The starting design is an 80-residue minibinder modelled against a bacterial peptidyl-prolyl cis-trans isomerase.

Target: MIKKNSVVSLSYCLKNSNGVELDKADKDRPFAYLHGVGQMIPGLEKELQGLAVGDKKEVTVPPAEGYGEFNPQLKIEVDRANFPKDADIQPGMQFEGQGDGGTRTVFTVKAVVGDKIQVDGNHPLAGETLHFSIEITGVRDATEEELSHGHAHGEGGAHHH

Starting design: QSLNYRYQLLNQLSDAVIRLKESGEVRSALEYVDRLVEVAIRFGEDNGIDVDSEEFREYARDRAYYSVYRHFGPFSEVSR

The two are predicted to dock like this:
Amino acid sequence: MIKKNSVVSLSYCLKNSNGVELDKADKDRPFAYLHGVGQMIPGLEKELQGLAVGDKKEVTVPPAEGYGEFNPQLKIEVDRANFPKDADIQPGMQFEGQGDGGTRTVFTVKAVVGDKIQVDGNHPLAGETLHFSIEITGVRDATEEELSHGHAHGEGGAHHH
Amino acid sequence: QSLNYRYQLLNQLSDAVIRLKESGEVRSALEYVDRLVEVAIRFGEDNGIDVDSEEFREYARDRAYYSVYRHFGPFSEVSR
Repeated sequence: MIKKNSVVSLSYCLKNSNGVELDKADKDRPFAYLHGVGQMIPGLEKELQGLAVGDKKEVTVPPAEGYGEFNPQLKIEVDRANFPKDADIQPGMQFEGQGDGGTRTVFTVKAVVGDKIQVDGNHPLAGETLHFSIEITGVRDATEEELSHGHAHGEGGAHHH
Repeated sequence: QSLNYRYQLLNQLSDAVIRLKESGEVRSALEYVDRLVEVAIRFGEDNGIDVDSEEFREYARDRAYYSVYRHFGPFSEVSR
């Protein structure tokens, strides 16, 4: 039964509201996480509490409990002069900058228009309602090593002790 | 010369997590983070960075977690 400090293995299929598959982990290659420490988005983690191996669940996660609402203030235009002059800036490249409130934020280049670079600091799934189809394939207690590091090992750290 | 290992490292980590995800060989967030920290350490060594410094190690781990967060649907951003 899933509780705080369980290591949980699961399969999932993630879709948006239009039915587009955004991500998956097949049952023959399940994904593992440490429960109750904030590794999973809150809208999903709360729905997995108390499930057991073999349980299946459909979970709908609104943006506020997922990757947040889309923030238009994180779409900004930056002068090329703010980049190293010999860098070849292309769409898809990432760099750190300051977001809302001065927080360290990763921006992705969306377009290069003359001497202006259009960038976006939103998570790729910001603003999405997330639809998860989940099956629990394994549940165990975390090891002391896993608890001290605050994250799950795929095989519970079997190669180190 | 440039600040500038951080810019290059961030993009190498992004590329690495994509390749690892496409390969399907990694099955947990820790395994992804461990593999990405290895990438960061090698990058630092190739660029003459003190990879044993607390500053570098903390930054490398933090950016490894961010790269996993960005590329996997169920993960939350790890806060500091």

The binder's first helix lies against target Met93, Gln94 and Phe95, its second meets target Phe31, and its third reaches target Val106 and His123. Its C-terminal loop sets Pro74 among target Tyr12, Met40 and Phe132. All structures and binding outcomes here are computed, not measured. Each mutant carries swaps in the binder and is compared with the parent, the best design so far.

## Mutant 1

Gly24 to Gln, Ser28 to Phe and Phe75 to Leu leave predicted binding about level. Gln24 adds a hydrogen bond to target Asp26, and Phe28 reaches target Ala152 to Gly154. Leu75 keeps target Phe31 but loses Met40, so gains and losses may cancel.

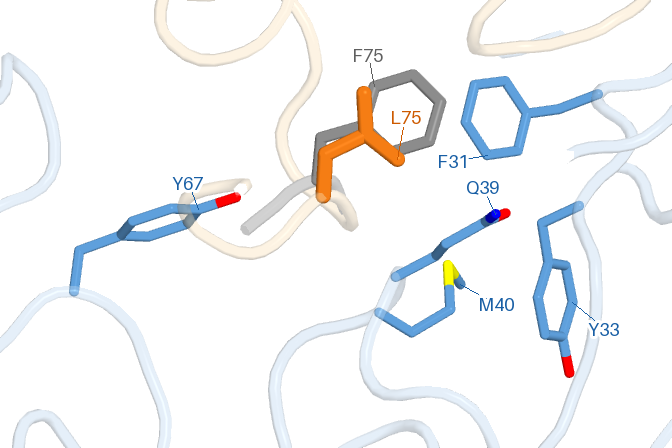
Phe75 to Leu near target Phe31 and Met40, with the old side chain gray, the new one orange and target residues blue. Dashes in these pictures mark polar contacts in a single prediction; the discussion ignores those that don't recur across predictions.

## Mutant 2

Arg57 to Glu with Ser76 to Ala gives a better predicted binder, which becomes the parent. Position 57, in the third helix, has no lasting target contact either way. Ala76 retains the backbone hydrogen bond to target Gln39 and contact with Ile41, losing Met40. These contacts do not explain the gain.

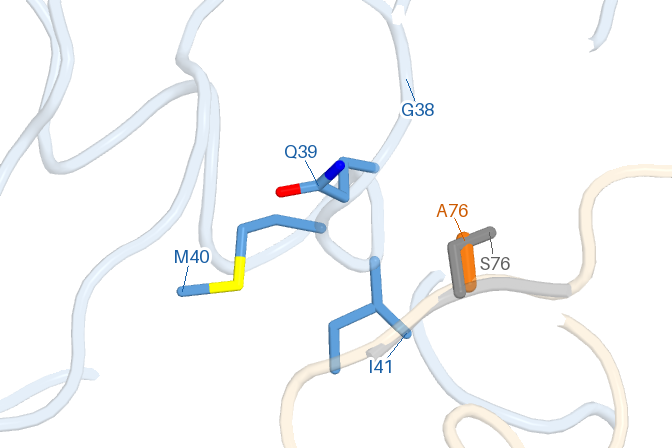
Ser76 to Ala beside target Gln39, Met40 and Ile41.

## Mutant 3

With Tyr59 to Phe, Phe72 to Ser and Ser79 to Gln, the design is a poorer predicted binder. Position 72 loses its backbone hydrogen bond to target Tyr67, and the binder shifts, breaking the salt bridge from its Asp62 to target Arg104. Positions 59 and 79 make little or no contact throughout.

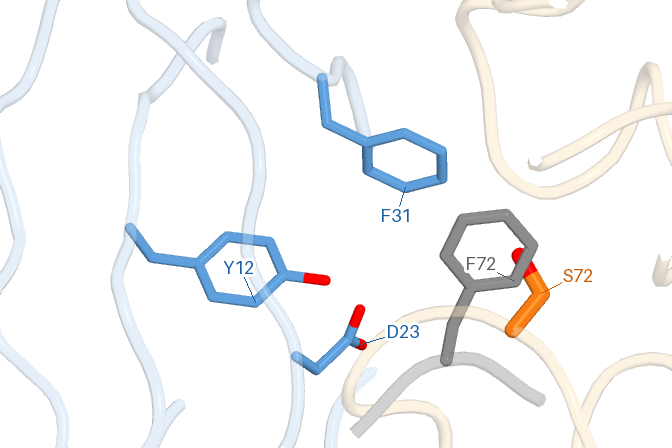
Phe72 to Ser near target Tyr12, Asp23 and Phe31.

## Mutant 4

Asn11 to Tyr and His71 to Ile make a far poorer predicted binder. Asn11 had fitted against target Met93 and Gln94, hydrogen bonding to the latter's backbone, while His71 only grazed target Asp23. Tyrosine may be too bulky here, but the mutant cannot be placed reliably, and either swap could be responsible.

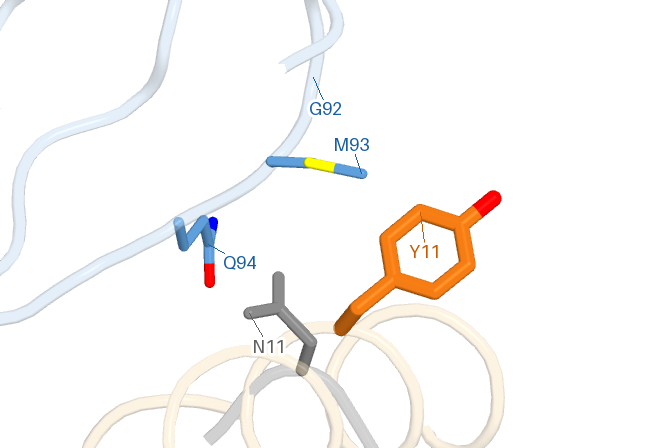
Asn11 to Tyr beside target Met93 and Gln94.

## Mutant 5

Tyr66 to Arg, Pro74 to Leu and Val78 to Gln bring no clear change in predicted binding. Leu74 adds contact with target Phe31 and a backbone hydrogen bond to Tyr67, and Gln78 bonds to the backbone of target Gly38. Arg66 gives up target Val106, perhaps offsetting these additions.

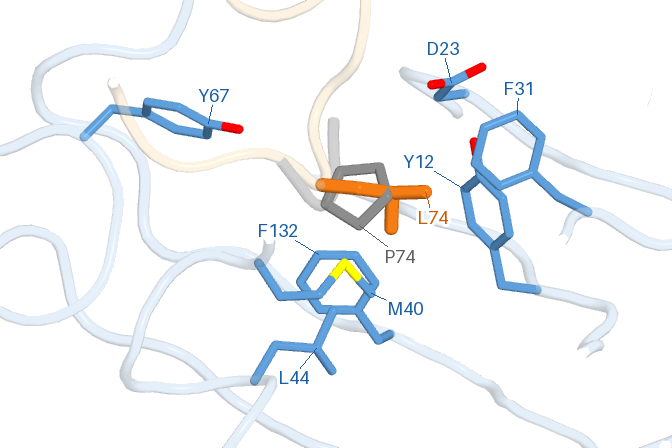
Pro74 to Leu among target Tyr12, Phe31, Met40 and Phe132.

## Mutant 6

Combining Arg70 to Leu, Ala76 to Ile and Arg80 to Gln yields a poorer predicted binder. Leucine cannot reproduce Arg70's hydrogen bond to target Thr108 and only skims Gln94 and Pro124, a plausible cost. Ile76 adds contact with target Gln39 and Met40, while Gln80 hardly engages.

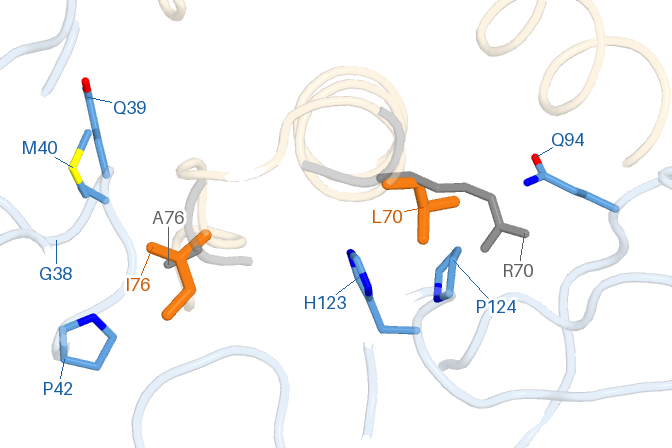
Ala76 to Ile and Arg70 to Leu, with target Gln39, Met40, Gln94 and Pro124.

## Mutant 7

Leu10 to Phe, Tyr65 to His and Tyr66 to Met produce a far poorer predicted binder. Phe10 loses target Phe95 and the binder shifts, suggesting that the ring fits badly where leucine sat. Met66 still meets target Val106, and position 65 loses only a marginal contact.

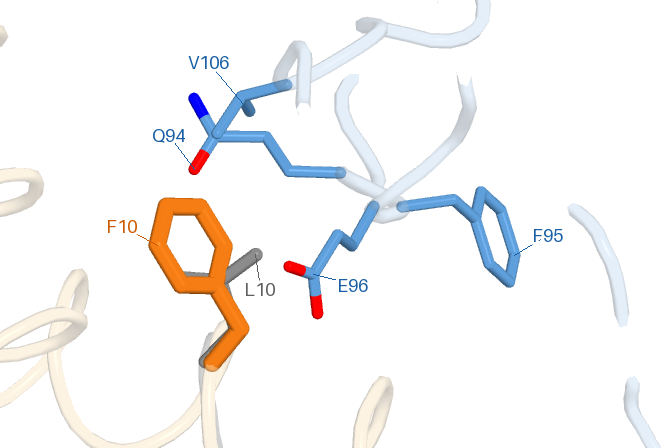
Leu10 to Phe near target Gln94, Phe95 and Val106.

## Mutant 8

The mutant pairing Leu10 to Thr with Arg70 to Tyr is a poorer predicted binder. Tyr70 preserves the hydrogen bond to target Thr108 and adds one to Gln94. The shorter, polar Thr10 loses target Phe95 and Val106, making lost hydrophobic contact the likelier cause.

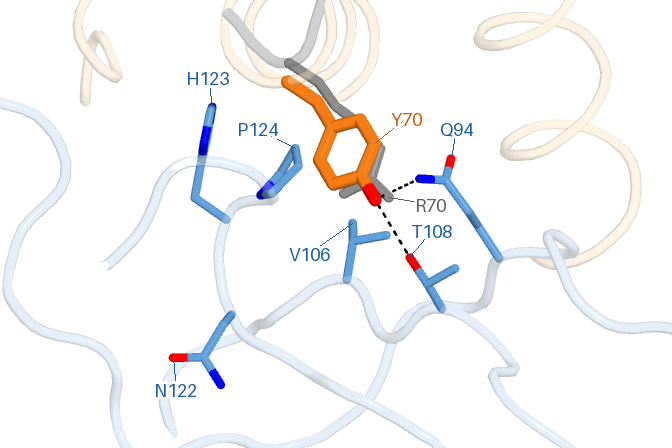
Arg70 to Tyr near target Gln94, Thr108 and Pro124.

## Mutant 9

Tyr59 to Trp, Arg70 to Asn and Phe75 to Pro give a poorer predicted binder. Trp59 gains a hydrogen bond to target Glu96, but the short Asn70 misses target Thr108 and Gln94, and Pro75 loses target Gln39. The first helix also loosens from target Gln94, so several losses may contribute.

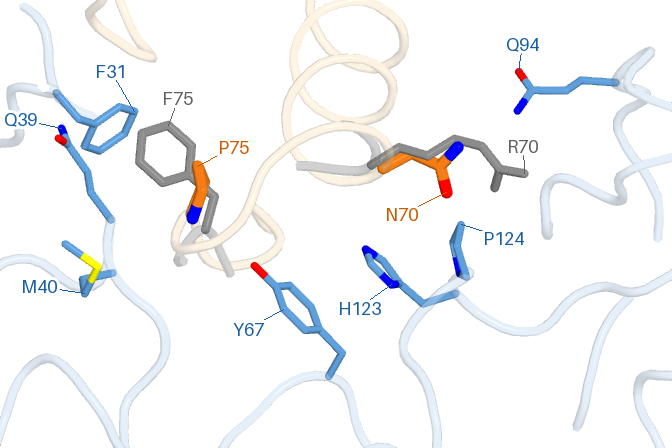
Phe75 to Pro and Arg70 to Asn, with target Phe31, Gln39, Gln94 and Pro124.

## Mutant 10

Leu10 to Thr together with Phe72 to Ser makes a poorer predicted binder. Thr10 reaches target Gln94 and Val106 but not Phe95, a loss common to every replacement of Leu10. Ser72 lacks the backbone hydrogen bond to target Tyr67, so the cost cannot be assigned to one swap.

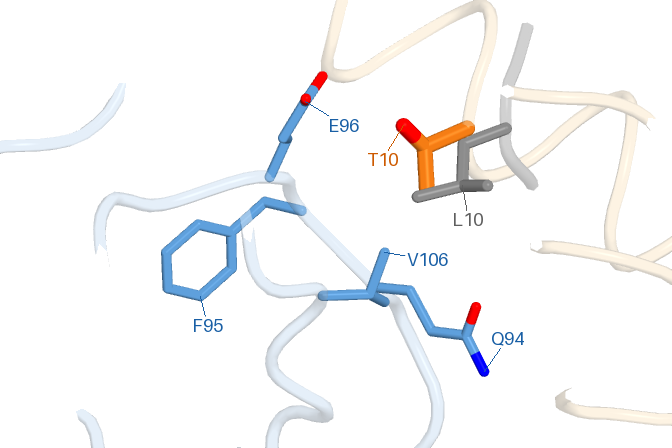
Leu10 to Thr near target Gln94, Phe95 and Val106.

## Mutant 11

After Tyr32 to Phe and Tyr69 to Trp, predicted binding is much the same. Phe32 still rests against target Phe31. Trp69 keeps target Tyr67 and His123, including the backbone hydrogen bond to His123. Neither tyrosine hydroxyl seems essential.

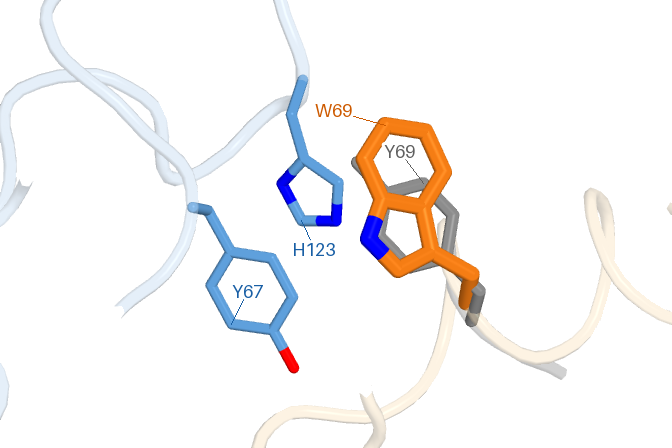
Tyr69 to Trp beside target Tyr67 and His123.

## Mutant 12

Leu3 to Glu, Leu30 to Glu and Pro74 to Phe give a better predicted binder, and all are carried forward. Phe74 keeps proline's hydrophobic neighbours and adds target Phe31. Unlike proline, it has a backbone NH, which may explain its new hydrogen bond to target Tyr67. Glu30 trades contact with target His149 for a hydrogen bond to His151, while Glu3 stays off the interface. Leu74 made the same contacts without a net gain, so the credit remains uncertain.

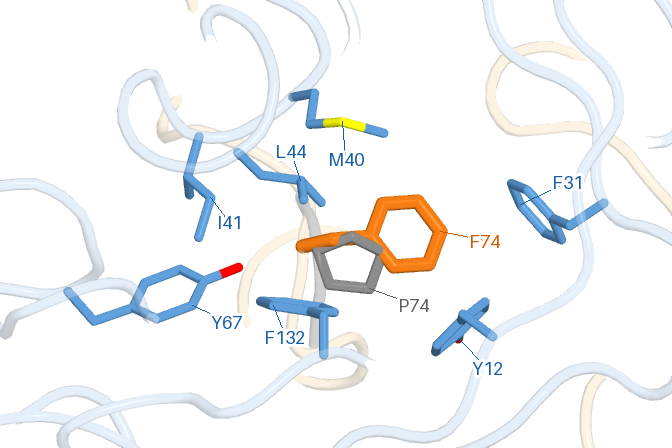
Pro74 to Phe among target Tyr12, Phe31, Met40 and Phe132.

## Mutant 13

Ala29 to Pro, Arg70 to Tyr and Phe75 to Ala leave predicted binding essentially unchanged. Pro29 adds target Tyr33, and Tyr70 maintains the hydrogen bond to target Thr108. Ala75 loses target Phe31 and Gln39 but keeps its backbone bond to Tyr67, suggesting that the ring is dispensable in this combination.

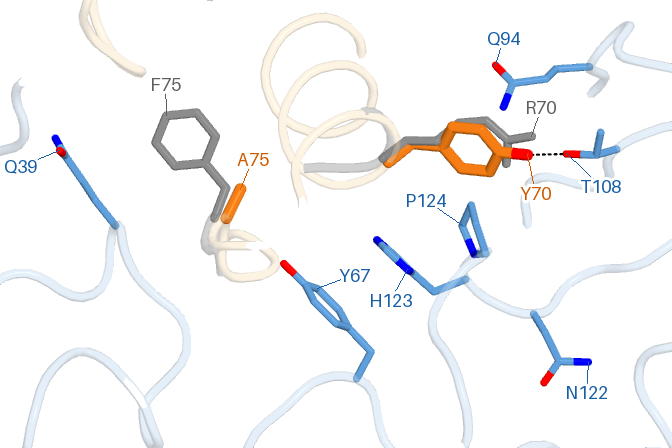
Arg70 to Tyr and Phe75 to Ala, with target Gln39, Tyr67, Thr108 and Pro124.

## Mutant 14

Asn11 to Thr, Tyr66 to Leu and Phe75 to Tyr result in a poorer predicted binder. Thr11 keeps the hydrogen bond to target Gln94's backbone but shifts its packing to Met93. Leu66 retains target Val106, Tyr75 loses target Phe31, and binder Tyr59 parts from target Glu96. No single cause stands out.

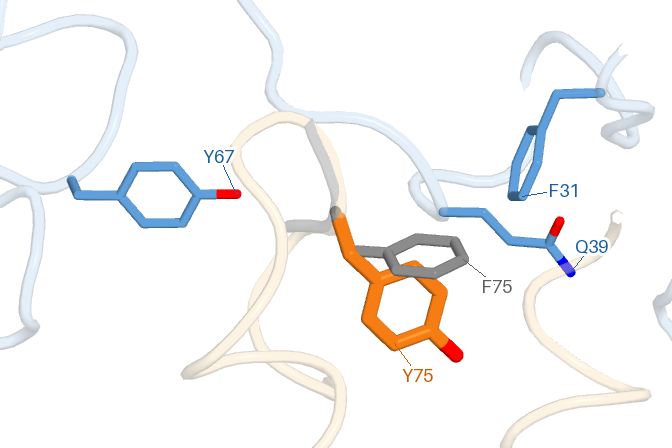
Phe75 to Tyr near target Phe31, Gln39 and Tyr67.

## Mutant 15

With Glu25 to His, Tyr66 to Trp and Ala76 to Tyr, the mutant is a poorer predicted binder. Tyr76 adds target Met40 and Pro42, and Trp66 keeps target Val106. His25 loses a faint contact with target Arg29, and binder Glu30 loses its hydrogen bond to target His151. As with Ile76, extra bulk brings no evident benefit.

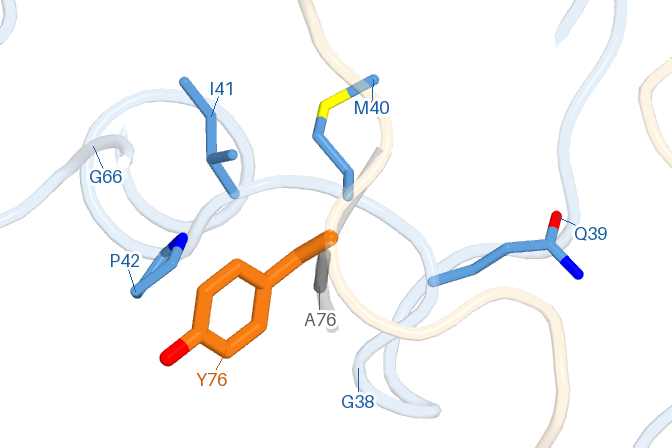
Ala76 to Tyr beside target Met40, Ile41 and Pro42.

## Mutant 16

Asn4 to Leu, Phe72 to Ser and Phe74 to Ile make a better predicted binder, the new parent. Leu4 nestles against target Pro84, Asp86 and Ala87, where asparagine only brushed Pro84, and nearby binder Tyr7 gains target Asp88 and Ile89. Ile74 exchanges target Phe31 for Leu44. Ser72, present in two poorer mutants, here keeps the backbone hydrogen bond to target Tyr67. The broader first-helix contact and the fit of Ile74 could both help.

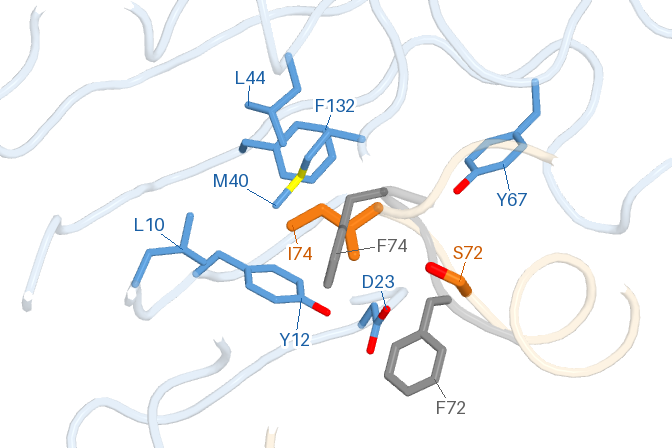
Phe74 to Ile and Phe72 to Ser, with target Tyr12, Met40, Leu44 and Tyr67.

## Mutant 17

Ala29 to Pro with Tyr59 to Phe is neither a better nor a poorer predicted binder. Pro29 sits more firmly against target Phe31, while Phe59 loses a slight contact with target Glu96, which now forms a salt bridge with binder Arg6. The parent is retained.

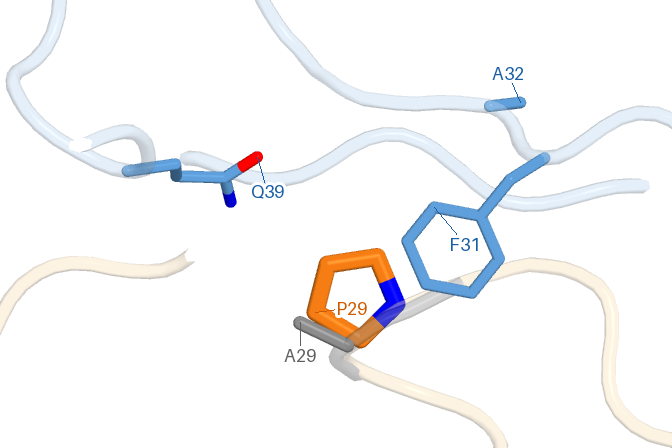
Ala29 to Pro beside target Phe31 and Ala32.

## What the target favors

The best design is mutant 16, a far better predicted binder than the start, with a confidently modelled interface. It carries Glu3, Leu4, Glu30, Glu57, Ser72, Ile74 and Ala76.

Final design: QSELYRYQLLNQLSDAVIRLKESGEVRSAEEYVDRLVEVAIRFGEDNGIDVDSEEFEEYARDRAYYSVYRHSGIFAEVSR

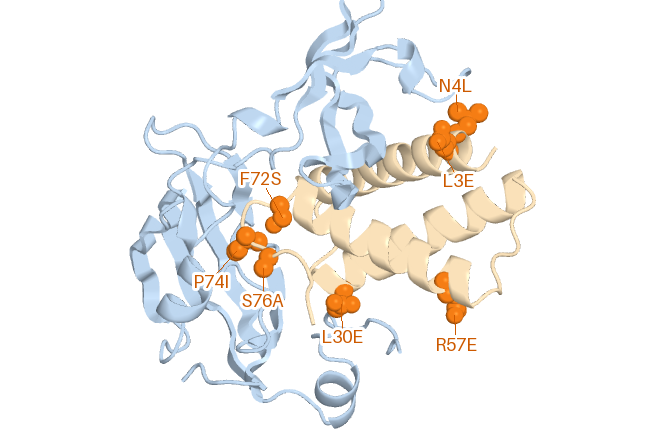
The final complex, with the target pale blue, the binder pale orange and side chains that differ from the start as orange spheres.

No swap was tested alone, so these preferences are inferred. On the binder's first helix, the predictions favor leucine at 4, aromatic Tyr7, Leu10 against target Phe95 and Val106, and a small hydrogen-bonding Asn11 at target Gln94. On the third helix, they favor tyrosine at 66, an aromatic at 69, and a long hydrogen-bonding side chain at 70, arginine or tyrosine, that reaches target Thr108.

In the binder's C-terminal loop, they favor a sizeable hydrophobic residue at 74, isoleucine or phenylalanine, among target Tyr12, Met40 and Phe132. Position 76 appears best kept small, and backbone hydrogen bonds to target Gln39, Ile41 and Tyr67 are worth preserving. The predictions discourage replacing Leu10 with threonine or phenylalanine, shortening position 70 to leucine or asparagine, enlarging position 76, and combining tyrosine at 11 with isoleucine at 71.